# Mutating a minibinder against a bacterial DUF7426 protein

The target, a bacterial DUF7426 domain-containing protein: MSQFKDFNDLFDPLALPVGGKEYTIPPLSFEAGARVNGVLDGTEELNEEQFLRLVLSDDIFDQLIADGVSAQAINRFGKVALTDFKYTREMAIKMWETAGDPKAMTEWDKQNAPSRALRRSKSTGTARKTR

The starting design, an 82-residue minibinder: DEIEEAIEELIDALESGDFDDDDFFIAVLNLLFYVFNEELRVAKRFLERALRSGREFSRDELIEILKAVRDEVREVRRRRRR

A model of the two together, with the target as the first chain:
């Protein structure tokens, strides 16, 4: 019928595992995305639970609570969902694996992006050598 | 306590040169979750700008911003101890 594939066939869903179960975070609606941006720019105030519900959906947040997932894991779900919305899937994966900890991100690059790790080392704008 | 330590680790990472712009934005997103739990006016403003405007700050400017955020956190904690 159409030359264009269904968007859902092109979209890579954000599926996050904990405790052997995978949770698929729905993409933000236009209105939810506007609210996320409002929280980030200070025009809307939400507490942490309200923000987690916004970025994860009420359904997924309630499932995580009901399944007894730790507060630490749920918080990481929120950070990853936010990163996926604001930036890229690649950066969301890095947030998932490192929690945004600077030491962990440095170690992550050594294992997964050695050219990036080499480029960053001790040098900004003066490096003459590459690998 | 935890936010101050996270800020100091980020400053150290920037000063060492082991940190790129993508890592900075991820680290700033991590710090934003502390803002939901504390009244940090300076931190909120600079983190929001860093996220919205992209990478308009130099490395040295980012270090100075983070030091100001650290000082605000210390001042808030000092007031609460009294």
């Amino acid at each position: 019928m159409s030359q264009f594939k269904d968007f859902n066939d092109l979209f890579d869903p954000l599926a996050l595992p904990v405790g052997g179960k995978e949770y698929t975070i729905p993409p933000l609606s236009f209105e939810a995305g506007a609210r996320v941006n409002g929280v980030l720019d200070g025009t809307e105030e939400l507490n942490e639970e309200q923000f987690l519900r916004l970025v994860l959906s009420d359904d997924i947040f309630d499932q995580l609570i009901a399944d007894g997932v730790s507060a630490q894991a749920i918080n990481r779900f929120g950070k990853v969902a936010l990163t996926d919305f604001k930036y890229t899937r690649e950066m969301a994966i890095k947030m998932w694996e490192t929690a945004g900890d600077p030491k962990a991100m440095t170690e992550w690059d050594k294992q997964n992006a050695p050219s990036r790790a080499l480029r960053r080392s001790k040098s900004t704008g003066t490096a003459r050598k590459t690998r | 306590d935890e936010i101050e330590e996270a800020i100091e680790e980020l400053i150290d990472a920037l000063e060492s040169g082991d940190f790129d712009d993508d890592d900075f934005f991820i680290a700033v997103l991590n710090l934003l979750f502390y803002v939901f739990n504390e009244e940090l006016r300076v931190a909120k403003r600079f983190l929001e700008r860093a996220l919205r405007s992209g990478r308009e700050f130099s490395r040295d400017e980012l270090i100075e911003i983070l030091k100001a955020v650290r000082d605000e956190v210390r001042e808030v904690r000092r007031r609460r101890r009294r």

The site was mostly helical. The binder's second helix lay along a surface running from target Phe51, past Lys79 and Leu82, to Met91, Met95 and Met105. Acidic binder residues near the start of that helix faced target Lys94, Asp109, Arg116 and Arg120. The binder's first helix and the following loop covered target Pro102, and its third helix reached target Leu40.

All structures and effects on binding described here were computed, not measured.

## The methionine patch and its charged rim

In the prediction, I26T seemed to diminish affinity. Ile26, on the binder's second helix, had nestled among target Met91, Met95 and Met105, whereas the threonine variant could not be placed with confidence. A smaller, more polar side chain probably suited this greasy patch poorly.

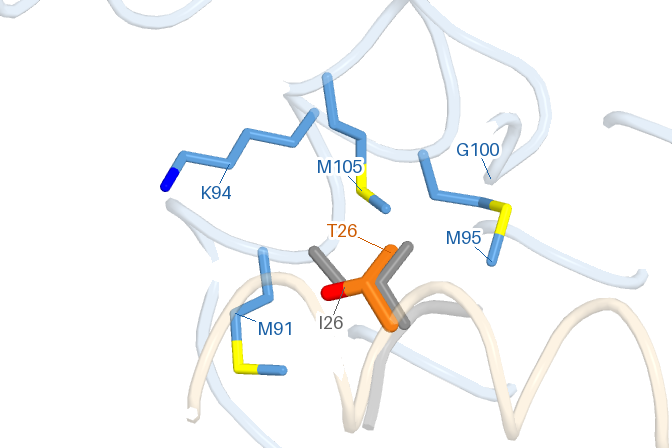
I26T, with the old side chain in gray, the new one in orange and target residues, including Met91, Met95 and Met105, in blue. Throughout, dashed lines are the polar contacts of just the one model drawn; the text follows the consensus of the predictions, so the two can differ.

The predicted consequence of F19E was weakened binding. From the binder's loop, Phe19 had rested against target Pro102 and Met105. No reliable pose emerged with glutamate, but a charge would be an unlikely substitute for an aromatic ring on two nonpolar side chains.

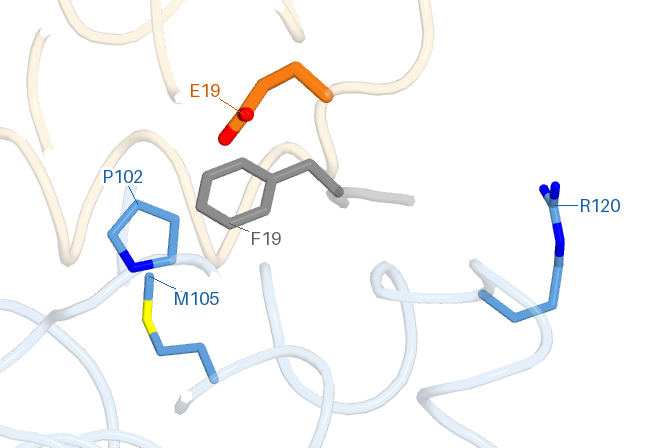
F19E beside target Pro102, Met105 and Arg120.

As modelled, D22E would make binding essentially no different. Glutamate kept the salt bridge from binder Asp22 to target Arg116 and also reached target Met91, while binder Arg41 paired with target Glu45. These additions brought no clear benefit, and the starting design was retained.

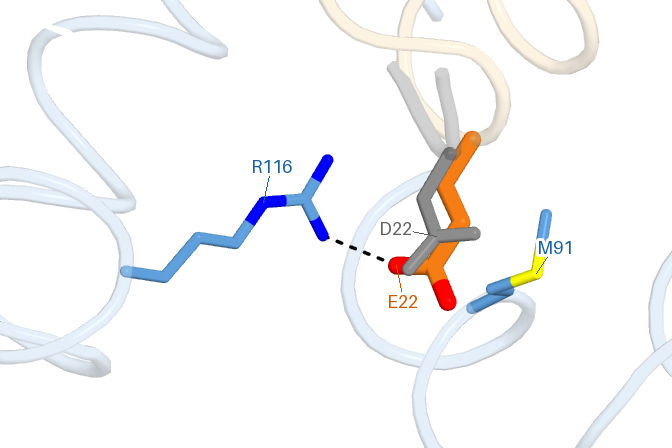
D22E with target Met91 and Arg116.

N30L appeared to lower the computed affinity. Midway along the binder's second helix, Asn30 had hydrogen-bonded to target Lys79 and lain against Gly100. Leucine cannot make that bond, which may explain the loss, although the variant's placement was too uncertain to tell.

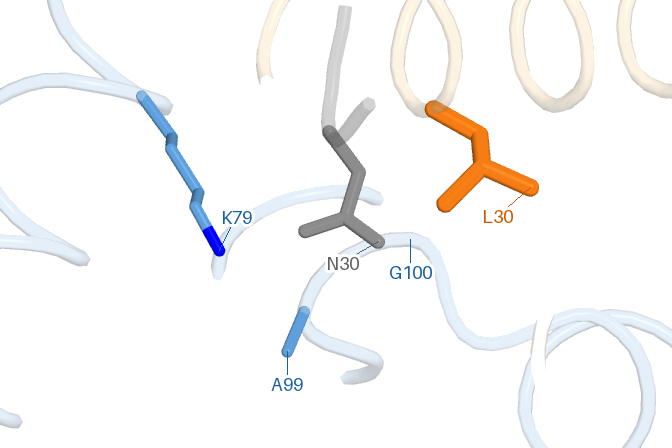
N30L laid onto the earlier design's pose, near target Lys79, Ala99 and Gly100.

For D23Y, the modelled consequence was weaker binding. Binder Asp23 had formed salt bridges with target Lys94 and Arg120, despite sitting near the like charge of Asp109. The tyrosine variant gave no trustworthy pose; perhaps the ring was too bulky for this polar rim.

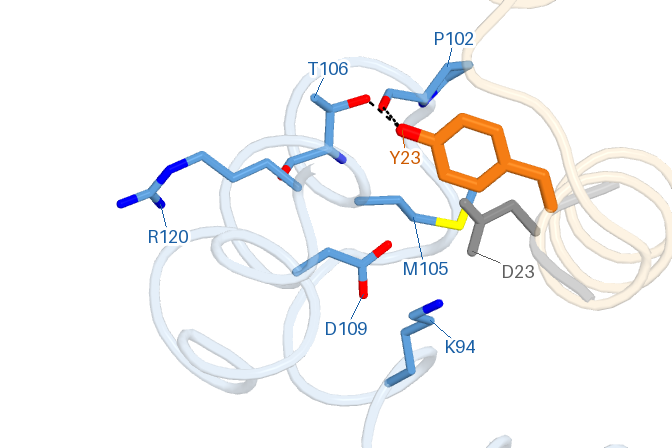
D23Y among target Lys94, Met105, Asp109 and Arg120.

By prediction, L10M would leave binding about the same. Leu10, on the binder's first helix, had leaned on target Pro102, which methionine only grazed, and binder Phe36 picked up a contact with target Asn47. The mutation was not kept.

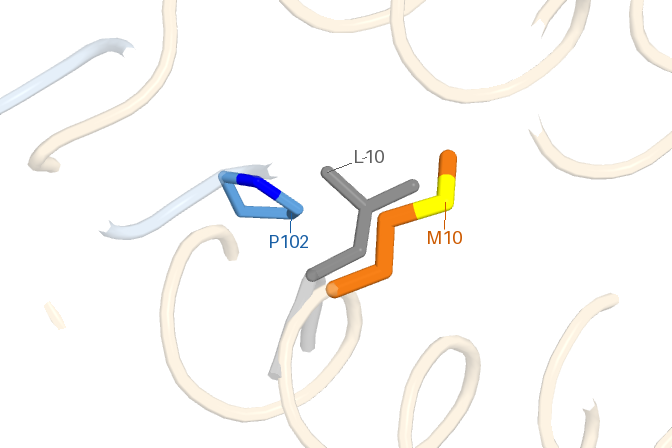
L10M next to target Pro102.

D23N seemed to enhance the predicted affinity greatly. In place of the aspartate's salt bridges, binder Asn23 hydrogen-bonded to target Lys94 and Asp109 and settled against Met105. The likely explanation is that a neutral amide of similar size turned a repulsive neighbour into a partner. Tyrosine had also removed the charge, so size and bonding geometry probably mattered too.

Elsewhere, binder Phe33 reached target Leu82 and binder Arg41 paired with target Glu45. Binder Asp18 lost its backbone hydrogen bond to target Arg120, and binder Asp22 its salt bridge to target Arg116. This variant became the best design so far and the basis for what followed.

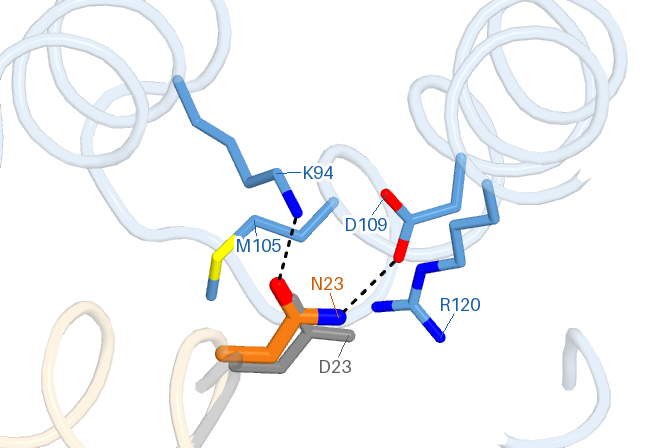
D23N with target Lys94, Met105, Asp109 and Arg120.

## The second helix and the loop before it

The computed result of A27I+L29I was weakened binding. Binder Ala27 had only brushed target Gly100, Pro102 and Met105, and isoleucine made firmer contact with Met105. Binder Ile29 kept the leucine's partners, target Leu82, Thr83 and Tyr87, and added Lys79 and Met95. However, binder Phe19 came off target Pro102, and binder Phe36 off target Val39. The β-branched side chains may have altered how the helix sat, but neither mutation could be blamed individually.

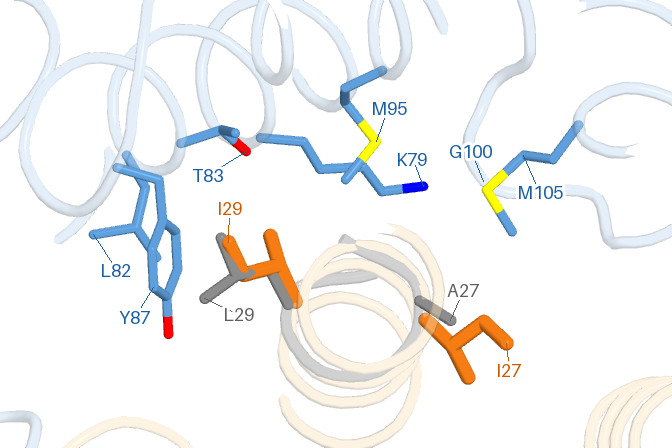
A27I+L29I against target Lys79, Leu82, Thr83, Tyr87, Met95 and Met105.

On this prediction, D20Y would make binding weaker. In the binder's loop, Asp20 had lain near the like charge of target Asp109. Tyrosine instead hydrogen-bonded to the backbone of target Ala117 and leaned on Arg119, but the binder shifted and its Arg41 lost the salt bridge to target Glu45. Those new contacts possibly came at the expense of the overall fit.

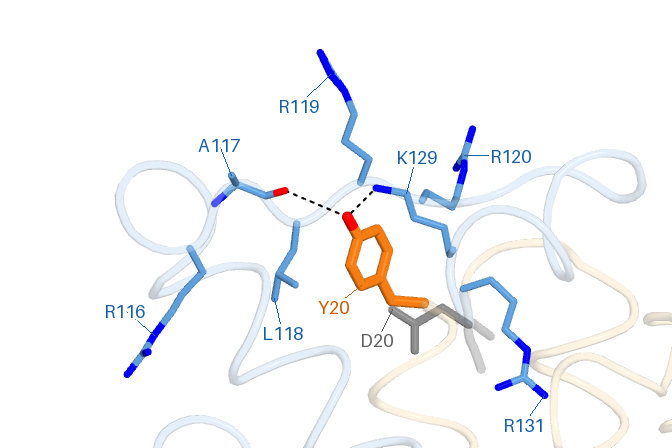
D20Y near target Arg116, Ala117, Arg119 and Arg120.

I26G appeared to diminish the modelled affinity sharply. Binder Ile26 had filled the space between target Met91, Lys94, Met95 and Met105, and glycine scarcely reached that patch. Binder Leu29 also lost target Tyr87, and binder Phe33 lost target Leu82. As with threonine, missing hydrophobic bulk was the probable cause, and glycine may have loosened the helix as well.

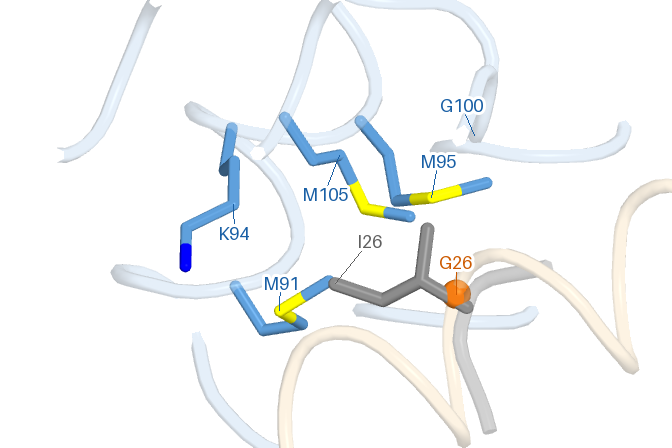
I26G facing target Met91, Lys94, Met95 and Met105.

## Around target Leu40 and Phe51

The predicted consequence of Y34L+E48K was greatly strengthened binding. Binder position 34, on the second helix, made no consistent target contact as either tyrosine or leucine. On the third helix, binder Glu48 had touched target Leu40; lysine kept that contact and added a hydrogen bond to the backbone of target Val39. Binder Phe36 and Asn37 gained contacts with target Asn47 and Glu48, respectively, while the salt bridge from binder Arg41 to target Glu45 disappeared.

Lysine can donate a hydrogen bond to a backbone carbonyl, as glutamate cannot, which offers a plausible explanation. Still, neither mutation was tested alone, so the credit belonged to the pair. Both joined D23N in the best design so far.

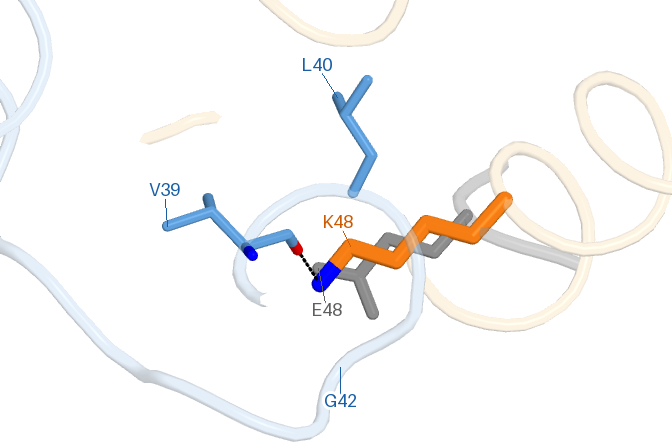
E48K beside target Val39, Leu40 and Gly42.

As computed, F36M would make binding little different. Binder Phe36 had covered target Leu46, Asn47, Glu48 and Phe51. Methionine retained all but Leu46, and binder Asn37 gained a hydrogen bond to the backbone of target Glu48. A flexible nonpolar side chain apparently served about as well as the ring, but the mutation was not carried forward.

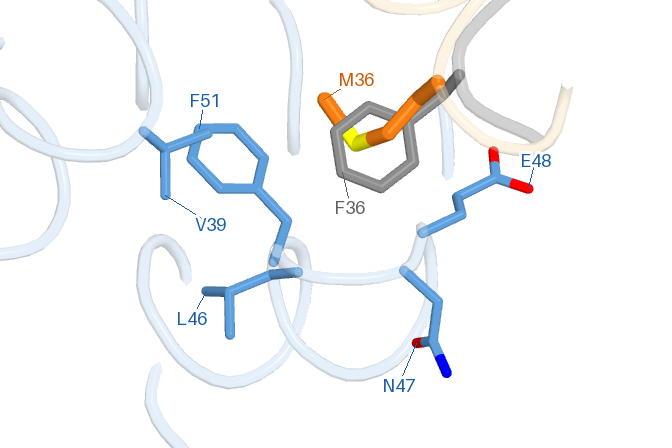
F36M with target Leu46, Asn47, Glu48 and Phe51.

L51Y seemed to reduce the expected affinity. Leu51, on the binder's third helix, had rested on target Leu40. Tyrosine stayed there, reached target Lys86 and Tyr87, and hydrogen-bonded to Lys86. These contacts did not explain the loss.

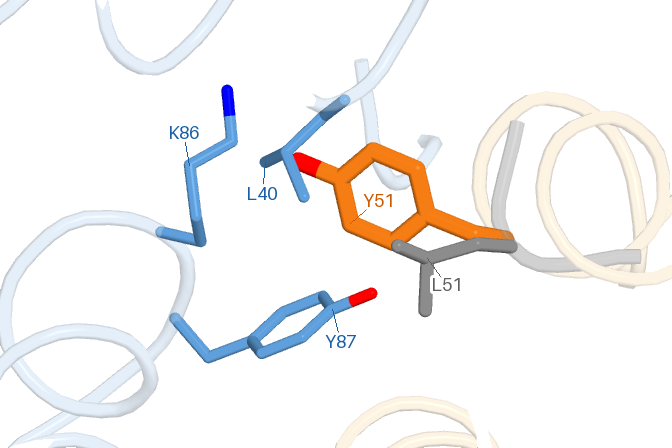
L51Y near target Leu40, Lys86 and Tyr87.

The modelled effect of F33L+L51R was much weaker binding. Binder Phe33 had lain against target Phe51, Gly78, Lys79 and Leu82, and leucine no longer reached Gly78. Binder Arg51 kept the contact with target Leu40 and formed a salt bridge to Asp41, but approached the positive charge of Lys86. The pose moved, and binder Lys48 lost its bond to the backbone of target Val39. Poorer packing, charge repulsion or both could have been responsible.

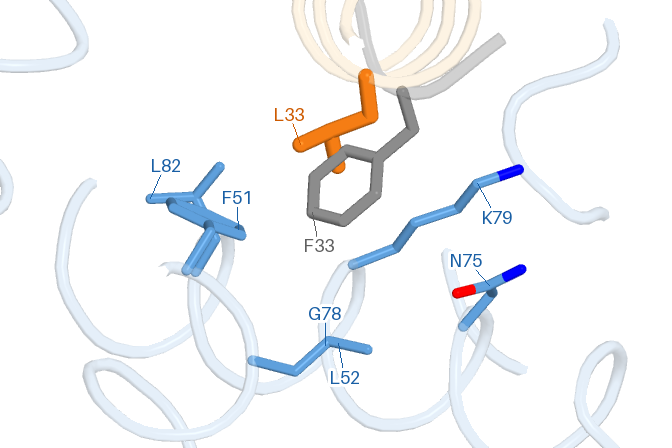
F33L among target Phe51, Gly78, Lys79 and Leu82.

## The first turns of the second helix

According to the prediction, I26R would make binding far weaker. Arginine kept the isoleucine's contacts with target Lys94, Met95 and Met105 and hydrogen-bonded to the backbone of Met91, but brought a positive charge close to Lys94. Binder Phe25 gained target Thr83 and Met91, binder Leu29 traded target Thr83 and Tyr87 for Lys79, and binder Asp20 was no longer near target Asp109. Placing a charge among methionines and beside a lysine probably cost more than these rearrangements returned.

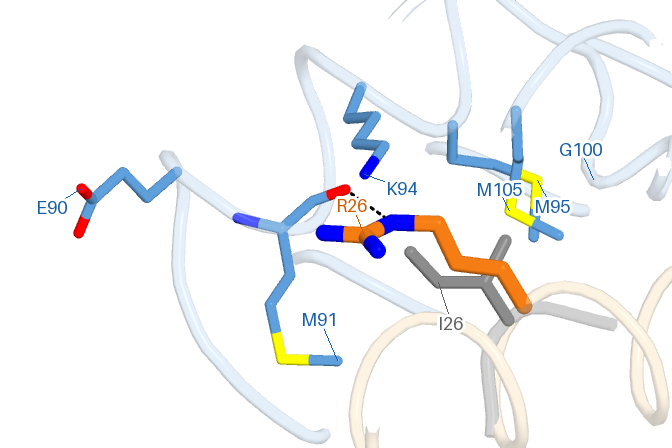
I26R with target Met91, Lys94, Met95 and Met105.

D21Y seemed to leave the predicted affinity intact. Binder Asp21 had only skimmed target Thr126 and Ala127, and tyrosine found no lasting contact, as might be expected at the periphery. The mutation was not adopted.

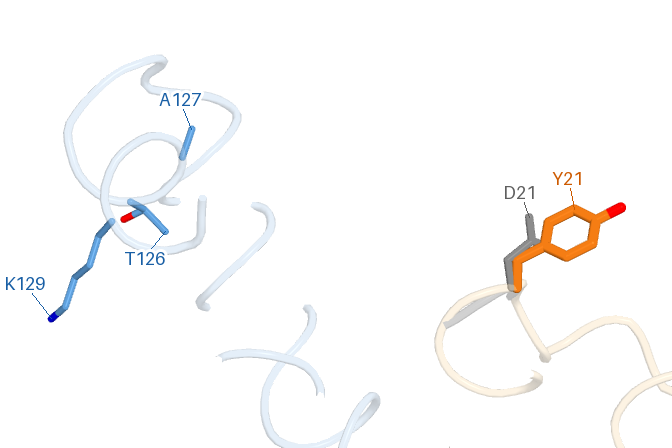
D21Y near target Thr126, Ala127 and Lys129.

## The interface as a whole

The best design overall carried D23N+Y34L+E48K. It was predicted to bind far better than the starting design, and its interface was modelled with confidence.

Its sequence: DEIEEAIEELIDALESGDFDDDNFFIAVLNLLFLVFNEELRVAKRFLKRALRSGREFSRDELIEILKAVRDEVREVRRRRRR

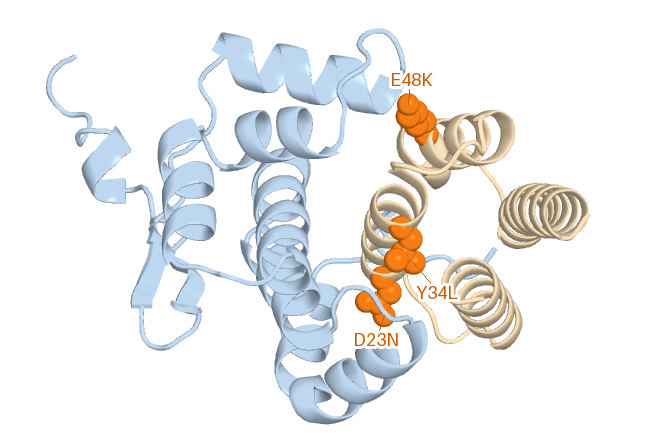
The final complex, with the target in pale blue, the binder in pale orange and side chains that differ from the start as orange spheres.

The predictions favored a hydrophobic face along the binder's second helix, with Ile26 among the target's methionines, Leu29 on target Leu82 and Tyr87, and Phe33 between target Phe51 and Leu82. Positions 29 and 33 were changed only in double mutants, so their preferences were less certain. Binder position 19 did better with phenylalanine over target Pro102 and Met105, whereas positions 10 and 36 tolerated methionine.

Around that face, the predictions favored well-placed hydrogen bonds: a small neutral amide at binder position 23 to bridge target Lys94 and Asp109, another at 30 for target Lys79, and, together with leucine at 34, a lysine at 48 reaching the backbone of target Val39. They argued against small, polar or charged residues at binder position 26, glutamate at 19, leucine at 30, and tyrosine at 20, 23 or 51, even where the new side chain added contacts.